User: The target is a ubiquitin thioesterase from a nematode of the class Chromadorea, possibly just one domain of it.

Target sequence: MSKPTEAKEIPKGNENDQLYSTDEQVDQQLTTNGAALIEQINKQKKEIEDEVRKEQALVAQKESISVLLNEYDRDKSAEYYQKSEELAKVYSFLRRIRGDGCCFYRALLCAQLEYILKDTEELARFTKVCKEWRQRLIKLGFPEFTTNDFCDWFDELLDSIAAGQYNENLLIEALNEEGRSNYYVTFFRLITSGYLRENAADYEGFIDGGRTMEQFCQCEIEPMFKDCDHLAIIALTNAIGVSIRIEYMDRTAALHHGWFYDFLVDKKLPRHFFLYRPGHYDIIYKT

Starting minibinder: RRERRDAFREFLEELKEEAKNSGNRKVVGKAVEAMAAALESQLEEFEERRDDDDDDDDDEKDYRHFFFQLLQMLYYFERFIRSADEAARRR

Co-folded model of the target and the binder:
Amino acid sequence: MSKPTEAKEIPKGNENDQLYSTDEQVDQQLTTNGAALIEQINKQKKEIEDEVRKEQALVAQKESISVLLNEYDRDKSAEYYQKSEELAKVYSFLRRIRGDGCCFYRALLCAQLEYILKDTEELARFTKVCKEWRQRLIKLGFPEFTTNDFCDWFDELLDSIAAGQYNENLLIEALNEEGRSNYYVTFFRLITSGYLRENAADYEGFIDGGRTMEQFCQCEIEPMFKDCDHLAIIALTNAIGVSIRIEYMDRTAALHHGWFYDFLVDKKLPRHFFLYRPGHYDIIYKT
Amino acid sequence: RRERRDAFREFLEELKEEAKNSGNRKVVGKAVEAMAAALESQLEEFEERRDDDDDDDDDEKDYRHFFFQLLQMLYYFERFIRSADEAARRR
Repeated sequence: MSKPTEAKEIPKGNENDQLYSTDEQVDQQLTTNGAALIEQINKQKKEIEDEVRKEQALVAQKESISVLLNEYDRDKSAEYYQKSEELAKVYSFLRRIRGDGCCFYRALLCAQLEYILKDTEELARFTKVCKEWRQRLIKLGFPEFTTNDFCDWFDELLDSIAAGQYNENLLIEALNEEGRSNYYVTFFRLITSGYLRENAADYEGFIDGGRTMEQFCQCEIEPMFKDCDHLAIIALTNAIGVSIRIEYMDRTAALHHGWFYDFLVDKKLPRHFFLYRPGHYDIIYKT
Repeated sequence: RRERRDAFREFLEELKEEAKNSGNRKVVGKAVEAMAAALESQLEEFEERRDDDDDDDDDEKDYRHFFFQLLQMLYYFERFIRSADEAARRR
């Protein structure tokens, strides 16, 4: 495209201008991406260092659901207090999860692992699904070396459970070790991303108009310490074949979803239950 | 564990060689140098932790935590190298 307002000293045209401009645009994008990647690496390192200094457990001990009645004032927060009373009629226990942006992934991980300790059929099903994800991720072009290592860690966990090497206490201890817990959470983030990328045609309409599914996953799903949104919940539940219910302790969310919402896979009833409050998820238990 | 550290180092050297031979080295060379230096610094810290007595459970947990950090950084580096290779193939 030439501009007639330019001085006569403007070169007559370089037949390679468009080709060189395309190469320069690609090169400039790679330089910009490299700088952004370095910044993301530094942010990740800082977030991990800050996490190590936090005193809140990654996965707390179970406590009575009745603790919710102590958190809301009957007079000043009547609607939330009423919800707490309703929850106490249905649920017995609460388990708090560290609010570090990974809490939904870690909460669902914990709930599912607890379940397969007690259910041999579900252990076999879940193990098959998780092991199949390795090949699916590689076919999608995920980085092979690092993806294989995350899959190895998760496979070793599942194999150890199948070998009878875990009880509930040992599982919770493992999920409270920062390195192991984060390895397993990363696996859940990778398969969430994999599911969305395999099903991009179904879900692209829910992403900001300026991002592809791959860009969305690279920026919002795969990085640690990024909050889980509604799309990620749909993807992860489908990726592992597990139905869940989320109880909303938040008026804004309740206006959009009601005071609970079921994420159903294959029309099966919810197996795991979570309490949402703005910014984090905790596990709740009927028994 | 020792096998995973050796595999990590070997793969990092493969990625550095791949980046060196990229058709985009002129444009991305500074970014590649910075990322490789960051990974090498983390790897050196990781290897220095091996000089301590490692019978302690806390040392084993610290080892896994630092190795997780390294793996995350390597993931981002690997993604960048793949993007550069794709761009080179288009030329």

How does this design sit?

Expert: Every structure and binding change here is computed by a model that scores predicted interfaces; none is measured. The binder has three helices. Helix 3 makes most of the contacts, lying across target residues such as Pro143, Thr146, Phe150 and Tyr183. Helix 2 meets the target helix bearing Leu37 and Ile38, and helix 1 reaches target Phe145 and Asp149. Each trial is compared with the parent, the best design so far.

User: The first trial makes Arg4→Val, Phe8→Met and Val27→His in the binder. Arg4 pairs with target Asp149 and rests on Trp153, Phe8 grazes target Phe145, and Val27 meets target Asp27 and Thr31.

Expert: Predicted binding is reduced, and no reliable placement emerges. Valine cannot keep the salt bridge, which may matter, but the mutations are not tested separately.

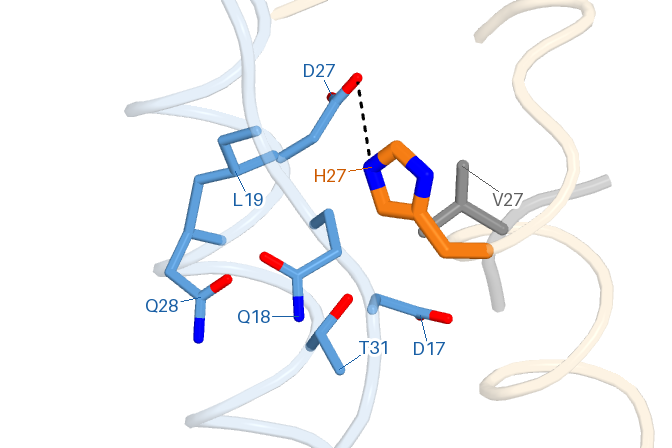
Val27→His near target Asp27 and Thr31, with the old side chain gray, the new one orange and target residues blue. Throughout, dashed lines are the polar contacts of just the one model drawn; the description keeps to bonds found in a majority of the models.

User: What about Tyr75→Lys with Glu78→Gly, on helix 3? Tyr75 lies against target Pro143, Thr146 and Leu190 and hydrogen-bonds to Glu222. Glu78 hydrogen-bonds to target Thr146 and the Glu144 backbone.

Expert: The pair is expected to hurt, leaving the binder's position uncertain. Lysine brings charge to a largely nonpolar patch, while glycine removes hydrogen bonds and may loosen the helix.

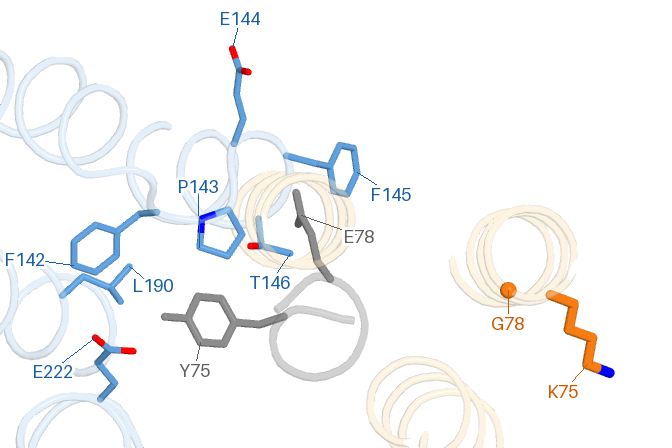
Tyr75→Lys and Glu78→Gly, laid onto the parent's pose, near target Pro143, Thr146 and Glu222.

User: Next are Lys61→Glu, Arg64→Gln and Tyr75→Ile. Lys61 touches target Glu177, and Arg64 forms a salt bridge with it while lying against Trp153 and Arg180.

Expert: This comes out behind in the prediction, with no dependable docking. Plausibly, target Glu177 suffers from losing its positive neighbors and gaining a negative one. Isoleucine may also fill the ring's space poorly.

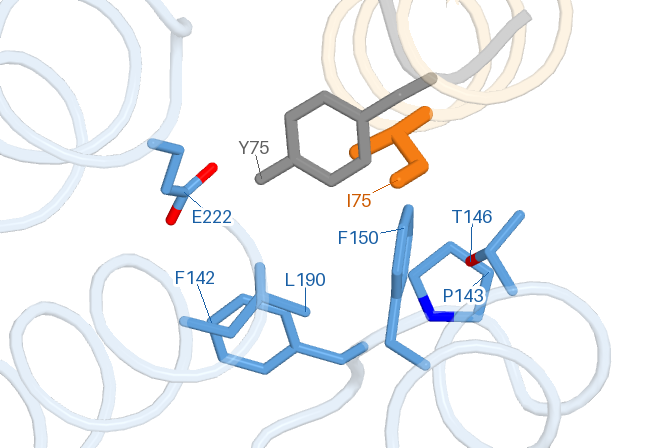
Tyr75→Ile among target Pro143, Thr146, Phe150 and Leu190.

User: And Met35→Leu with Tyr75→Glu? Met35, on helix 2, touches target Leu37 and Ile38.

Expert: Computed binding goes down, and the complex is again poorly defined. I suspect the glutamate, which would put negative charge near target Glu222 and nonpolar Leu190, though the leucine could contribute.

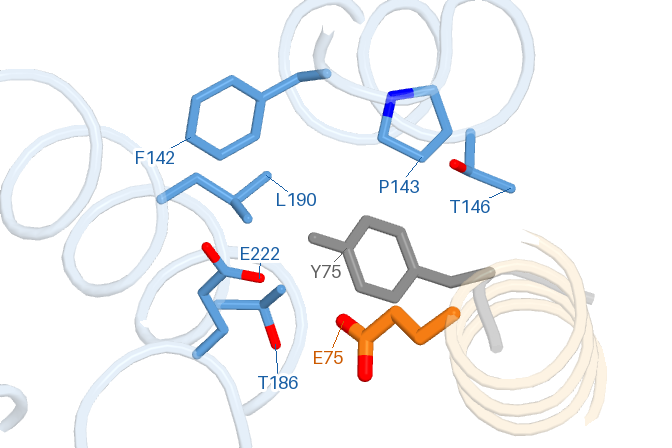
Tyr75→Glu, laid onto the parent's pose, near target Leu190 and Glu222.

User: How about Arg64→Lys, Leu71→Val and Glu78→Phe? Leu71 nestles among target Thr146, Asp149, Phe150 and Tyr183.

Expert: The set is computed to be unfavorable and yields no trustworthy pose. Lysine keeps the charge, but valine is shorter and less suited to a helix, and phenylalanine cannot make Glu78's hydrogen bonds. Any of these could matter.

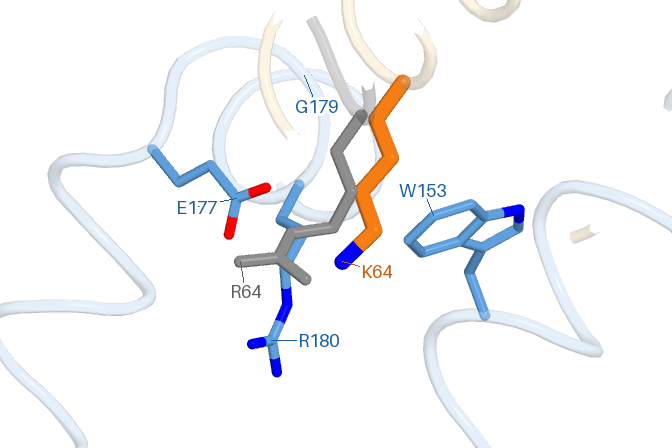
Arg64→Lys beside target Trp153, Glu177 and Arg180.

User: Now His65→Ser, Tyr75→Phe and Tyr76→Thr. His65 touches target Ile48 and Val52. Tyr76 covers target Leu37 and Ile41 and hydrogen-bonds to Gln44.

Expert: Predicted binding is essentially unchanged, so the starting design remains the parent. Phe75 keeps tyrosine's packing and adds target Phe142. Ser65 only brushes target Gly179, and Thr76 keeps its nonpolar contacts without the hydrogen bond. Gains and losses may cancel.

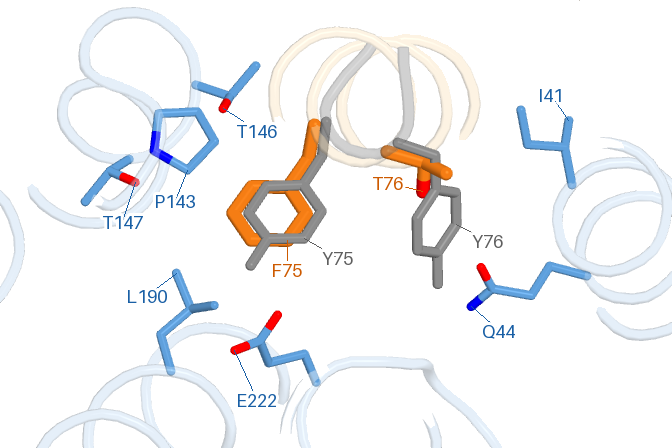
Tyr75→Phe and Tyr76→Thr with target Ile41, Gln44, Pro143 and Leu190.

User: What do Arg4→Ala and Arg79→Met do? Arg79, on helix 3, forms a salt bridge with target Glu222 and touches Pro143 and Gln218, close to the like charge of Arg197.

Expert: They are expected to hurt, and the model finds no convincing arrangement. Removing the bridges to both target Asp149 and Glu222 probably outweighs any relief from repulsion.

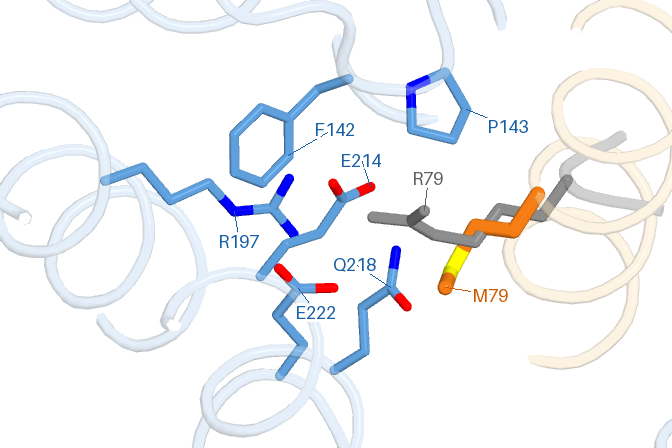
Arg79→Met near target Arg197, Gln218 and Glu222.

User: Consider Arg4→Leu, Phe68→Leu and Tyr76→Thr. Phe68, on helix 3, sits among target Ile48, Phe150, Asn182, Tyr183 and Met224.

Expert: The variant falls behind in the prediction, without a credible pose. Thr76 appears earlier in a neutral set, so suspicion leans toward the lost Arg4 bridge or the smaller side chain at 68.

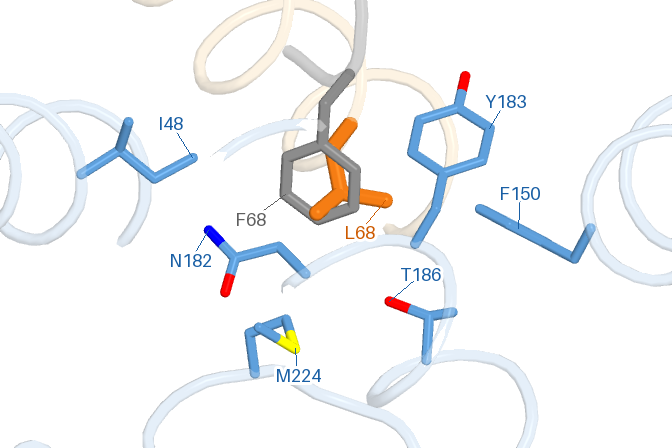
Phe68→Leu among target Phe150, Tyr183 and Met224.

User: Next, Val28→Gly, Arg79→Glu and Phe80→His. Val28 grazes target Leu30, and Phe80 lies on target Asn33, Gly34 and Leu37.

Expert: Computed binding stays about level, and the parent stands. The binder shifts, with Gly28 making a backbone hydrogen bond to target Asp27 and His80 meeting Leu30 and Asn33. Glu79 pairs with target Arg197 and hydrogen-bonds to Gln218, but sits near Glu222. With both charges nearby, this site may accept either sign.

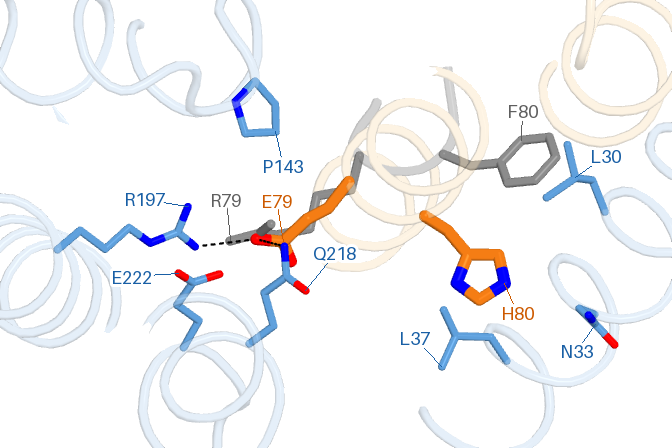
Arg79→Glu and Phe80→His near target Leu30, Arg197 and Glu222, with the parent laid onto the new pose.

User: What about Tyr75→Phe alone, removing the hydroxyl that bonds to target Glu222?

Expert: Predicted binding is improved, and this becomes the parent. The ring contacts target Phe142, Pro143, Thr146, Leu190 and Glu222. Elsewhere, binder Ala34 reaches target Ile38 and His65 bonds to target Glu51, while Gln72 loses its bond to target Gln44. The pocket seems to prefer a plain aromatic ring, perhaps because burying a hydroxyl costs more than its bond returns. The earlier neutral set suggests that Ser65 and Thr76 together offset this gain.

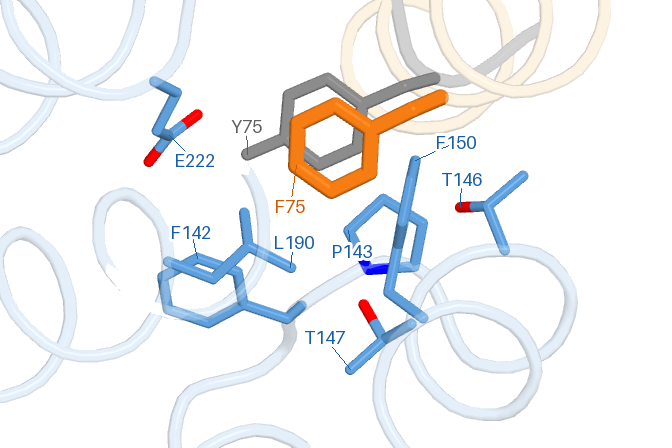
Tyr75→Phe among target Phe142, Pro143, Leu190 and Glu222.

User: On that parent come Phe68→Trp and Met73→Gln. Phe68 now touches target Phe150, Asn182, Tyr183, Thr186 and Met224; Met73 touches target Ile41.

Expert: The pair comes out ahead in the prediction, and both carry forward. In a shifted pose, Trp68 lies against target Tyr183 and Met224 and hydrogen-bonds to Thr186 and the Asn182 backbone. Gln73 has no lasting contact, and binder Arg4 gains a bridge to target Glu156. A large ring with a polar NH is the likelier cause, though it is not isolated.

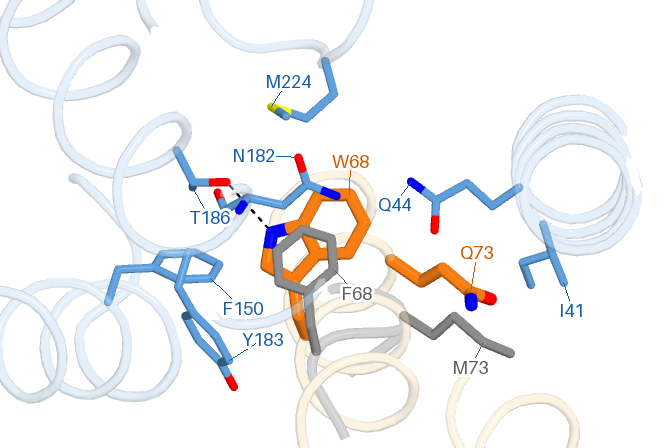
Phe68→Trp and Met73→Gln with target Ile41, Asn182, Thr186 and Met224.

User: Then Tyr76→Glu, Arg82→Gln and Ala87→Tyr, all on helix 3. Tyr76 now rests on target Pro223 and bonds to the Met224 backbone. Arg82 skims target Gly141, and Ala87 has no regular partner.

Expert: Predicted binding holds about steady, so none is kept. The binder moves, Glu76 trades its backbone bond for a salt bridge with target Lys45, and Gln82 bonds to the target Gly141 backbone. Tyr87 finds no partner. The new polar contacts may merely replace what is lost.

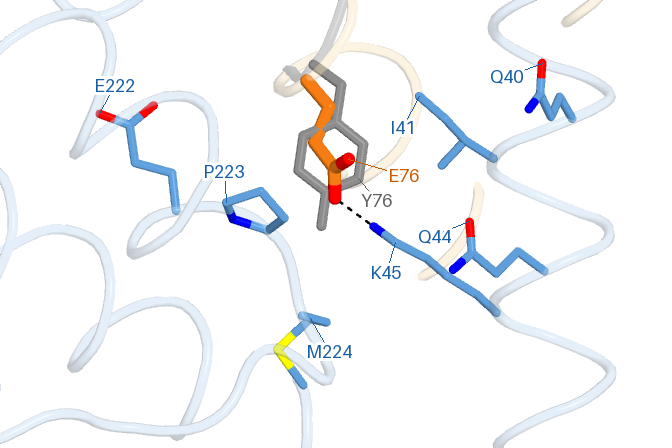
Tyr76→Glu near target Lys45, Pro223 and Met224.

User: Does Glu13→Arg matter? This helix 1 residue makes no consistent target contact.

Expert: Computed binding is about the same, and the parent stays. The pose shifts and binder Ala84 meets target Leu30, but Arg13 remains outside the interface, probably why reversing its charge matters little.

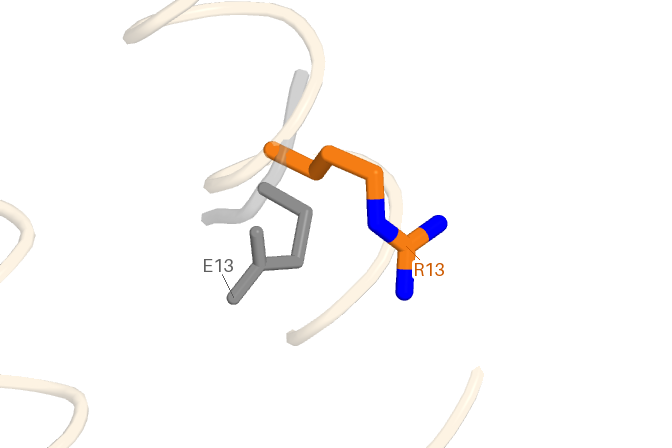
Glu13→Arg, with no target residue close enough to draw.

User: And Gln42→Val, Phe80→His and Arg91→Thr? Gln42 has no stable contact in this parent, Phe80 grazes target Leu30 and Gln218, and Arg91, at the binder's tail, touches target Tyr20.

Expert: These are computed to be unfavorable. None of the new side chains holds onto the target, and as the binder shifts, its Leu71 and Leu74 leave target Phe145. That loss may contribute, but the contacts do not single out a mutation.

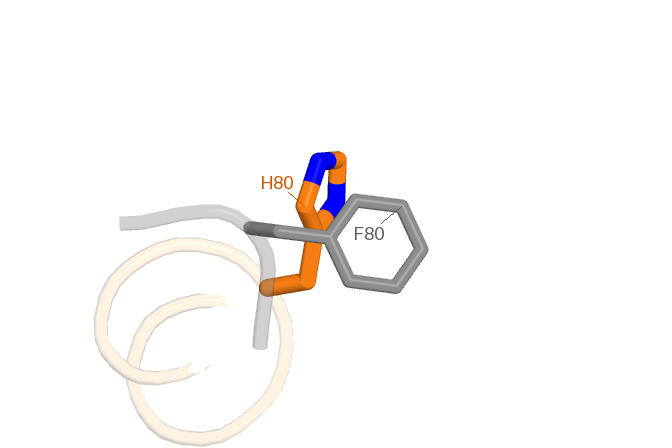
Phe80→His, with the parent laid onto the new pose and no target residue close enough to draw.

User: What about Trp68→Tyr, Phe77→Leu and Phe80→Gln? Trp68 has its bonds to target Asn182 and Thr186, while Phe77 has no persistent contact.

Expert: Computed binding drops sharply. The pose changes, and Tyr68 keeps similar packing and the Thr186 bond but loses the one to the Asn182 backbone. Leu77 reaches target Ile38, and Gln80 only skims Leu37 and Gln218. Losing tryptophan may contribute, as may removing phenylalanines that could support the binder's fold; the contacts alone hardly explain so large a drop.

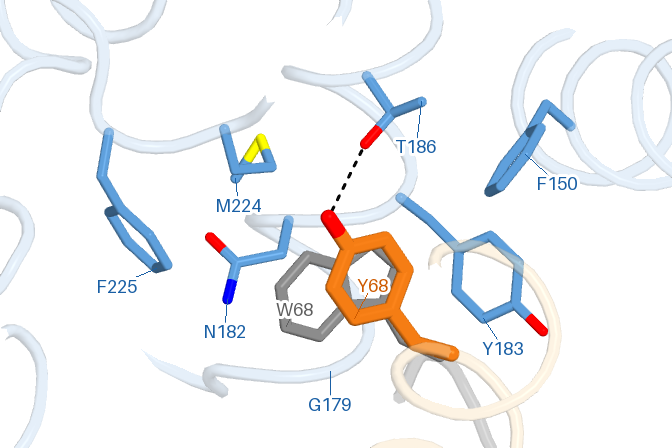
Trp68→Tyr among target Phe150, Asn182, Thr186 and Met224.

User: How does Val28→Ile fare? In this parent, Val28 on helix 2 has no firm target contact.

Expert: Predicted binding is effectively unchanged, and the parent is retained. Ile28 makes no firm contact either, so its extra carbon apparently has little to grip.

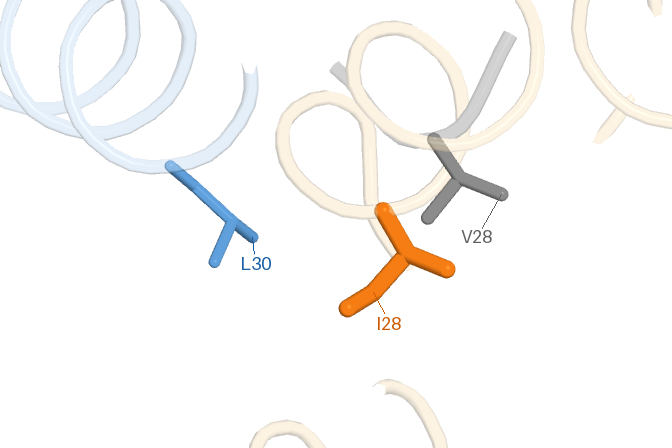
Val28→Ile near target Leu30.

User: Now Arg25→Ser, Leu71→Met and Arg82→Gln. Arg25 is in a loop without a steady partner, Leu71 touches target Phe145, Thr146, Asp149 and Phe150, and Arg82 skims target Gly141.

Expert: Together they are expected to help, and all carry forward. Ser25 brushes target Asp27, Met71 keeps leucine's partners, and Gln82 bonds to the target Gly141 backbone. Flexible methionine may fit more snugly. The Gln82 bond also appears in an earlier neutral set, so no single mutation earns the credit.

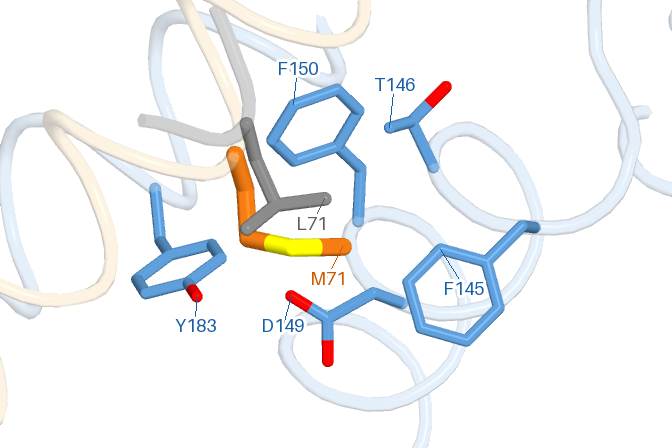
Leu71→Met among target Phe145, Thr146, Asp149 and Phe150.

User: Which design is best overall, and what does this target want?

Expert: The best carries Arg25→Ser, Phe68→Trp, Leu71→Met, Met73→Gln, Tyr75→Phe and Arg82→Gln. Its predicted binding is far better than the start's, with a confidently modelled interface.

Final sequence: RRERRDAFREFLEELKEEAKNSGNSKVVGKAVEAMAAALESQLEEFEERRDDDDDDDDDEKDYRHFFWQLMQQLFYFERFIQSADEAARRR

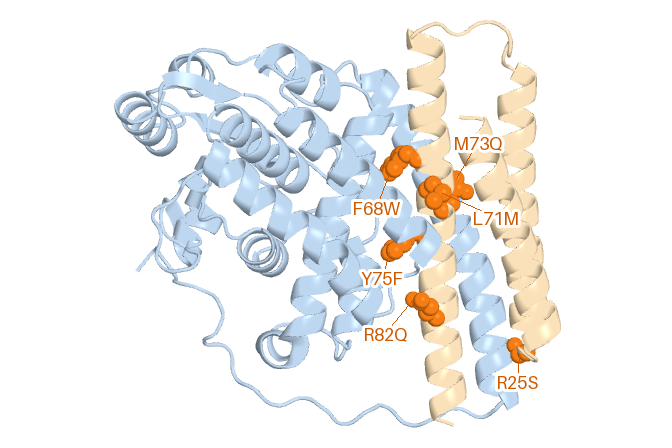
The final complex, target pale blue and binder pale orange, with side chains that differ from the start as orange spheres.

The predictions favor an interface carried by helix 3. Binder position 75 suits a plain aromatic ring against target Phe142, Pro143 and Leu190, the only gain shown by a lone mutation. Position 68 appears to suit tryptophan, which packs on target Tyr183 and Met224 while bonding to Asn182 and Thr186. Long nonpolar side chains at 71 and 74 cover target Phe145 and Thr146.

Around that core, the favored design keeps Arg4 against target Asp149, Arg64 against target Glu177 and Arg79 against target Glu214 and Glu222, though glutamate at 79 appears in a neutral set. Binder Tyr76 and Gln82 bond to the target's backbone.

The predictions argue against charged or branched side chains at 75, smaller ones at 68 or 71, and replacing Arg4, Arg64 or Glu78, although all these warnings come from combined mutations. The changes tried alone at 13 and 28, which lack firm target contacts, make little computed difference.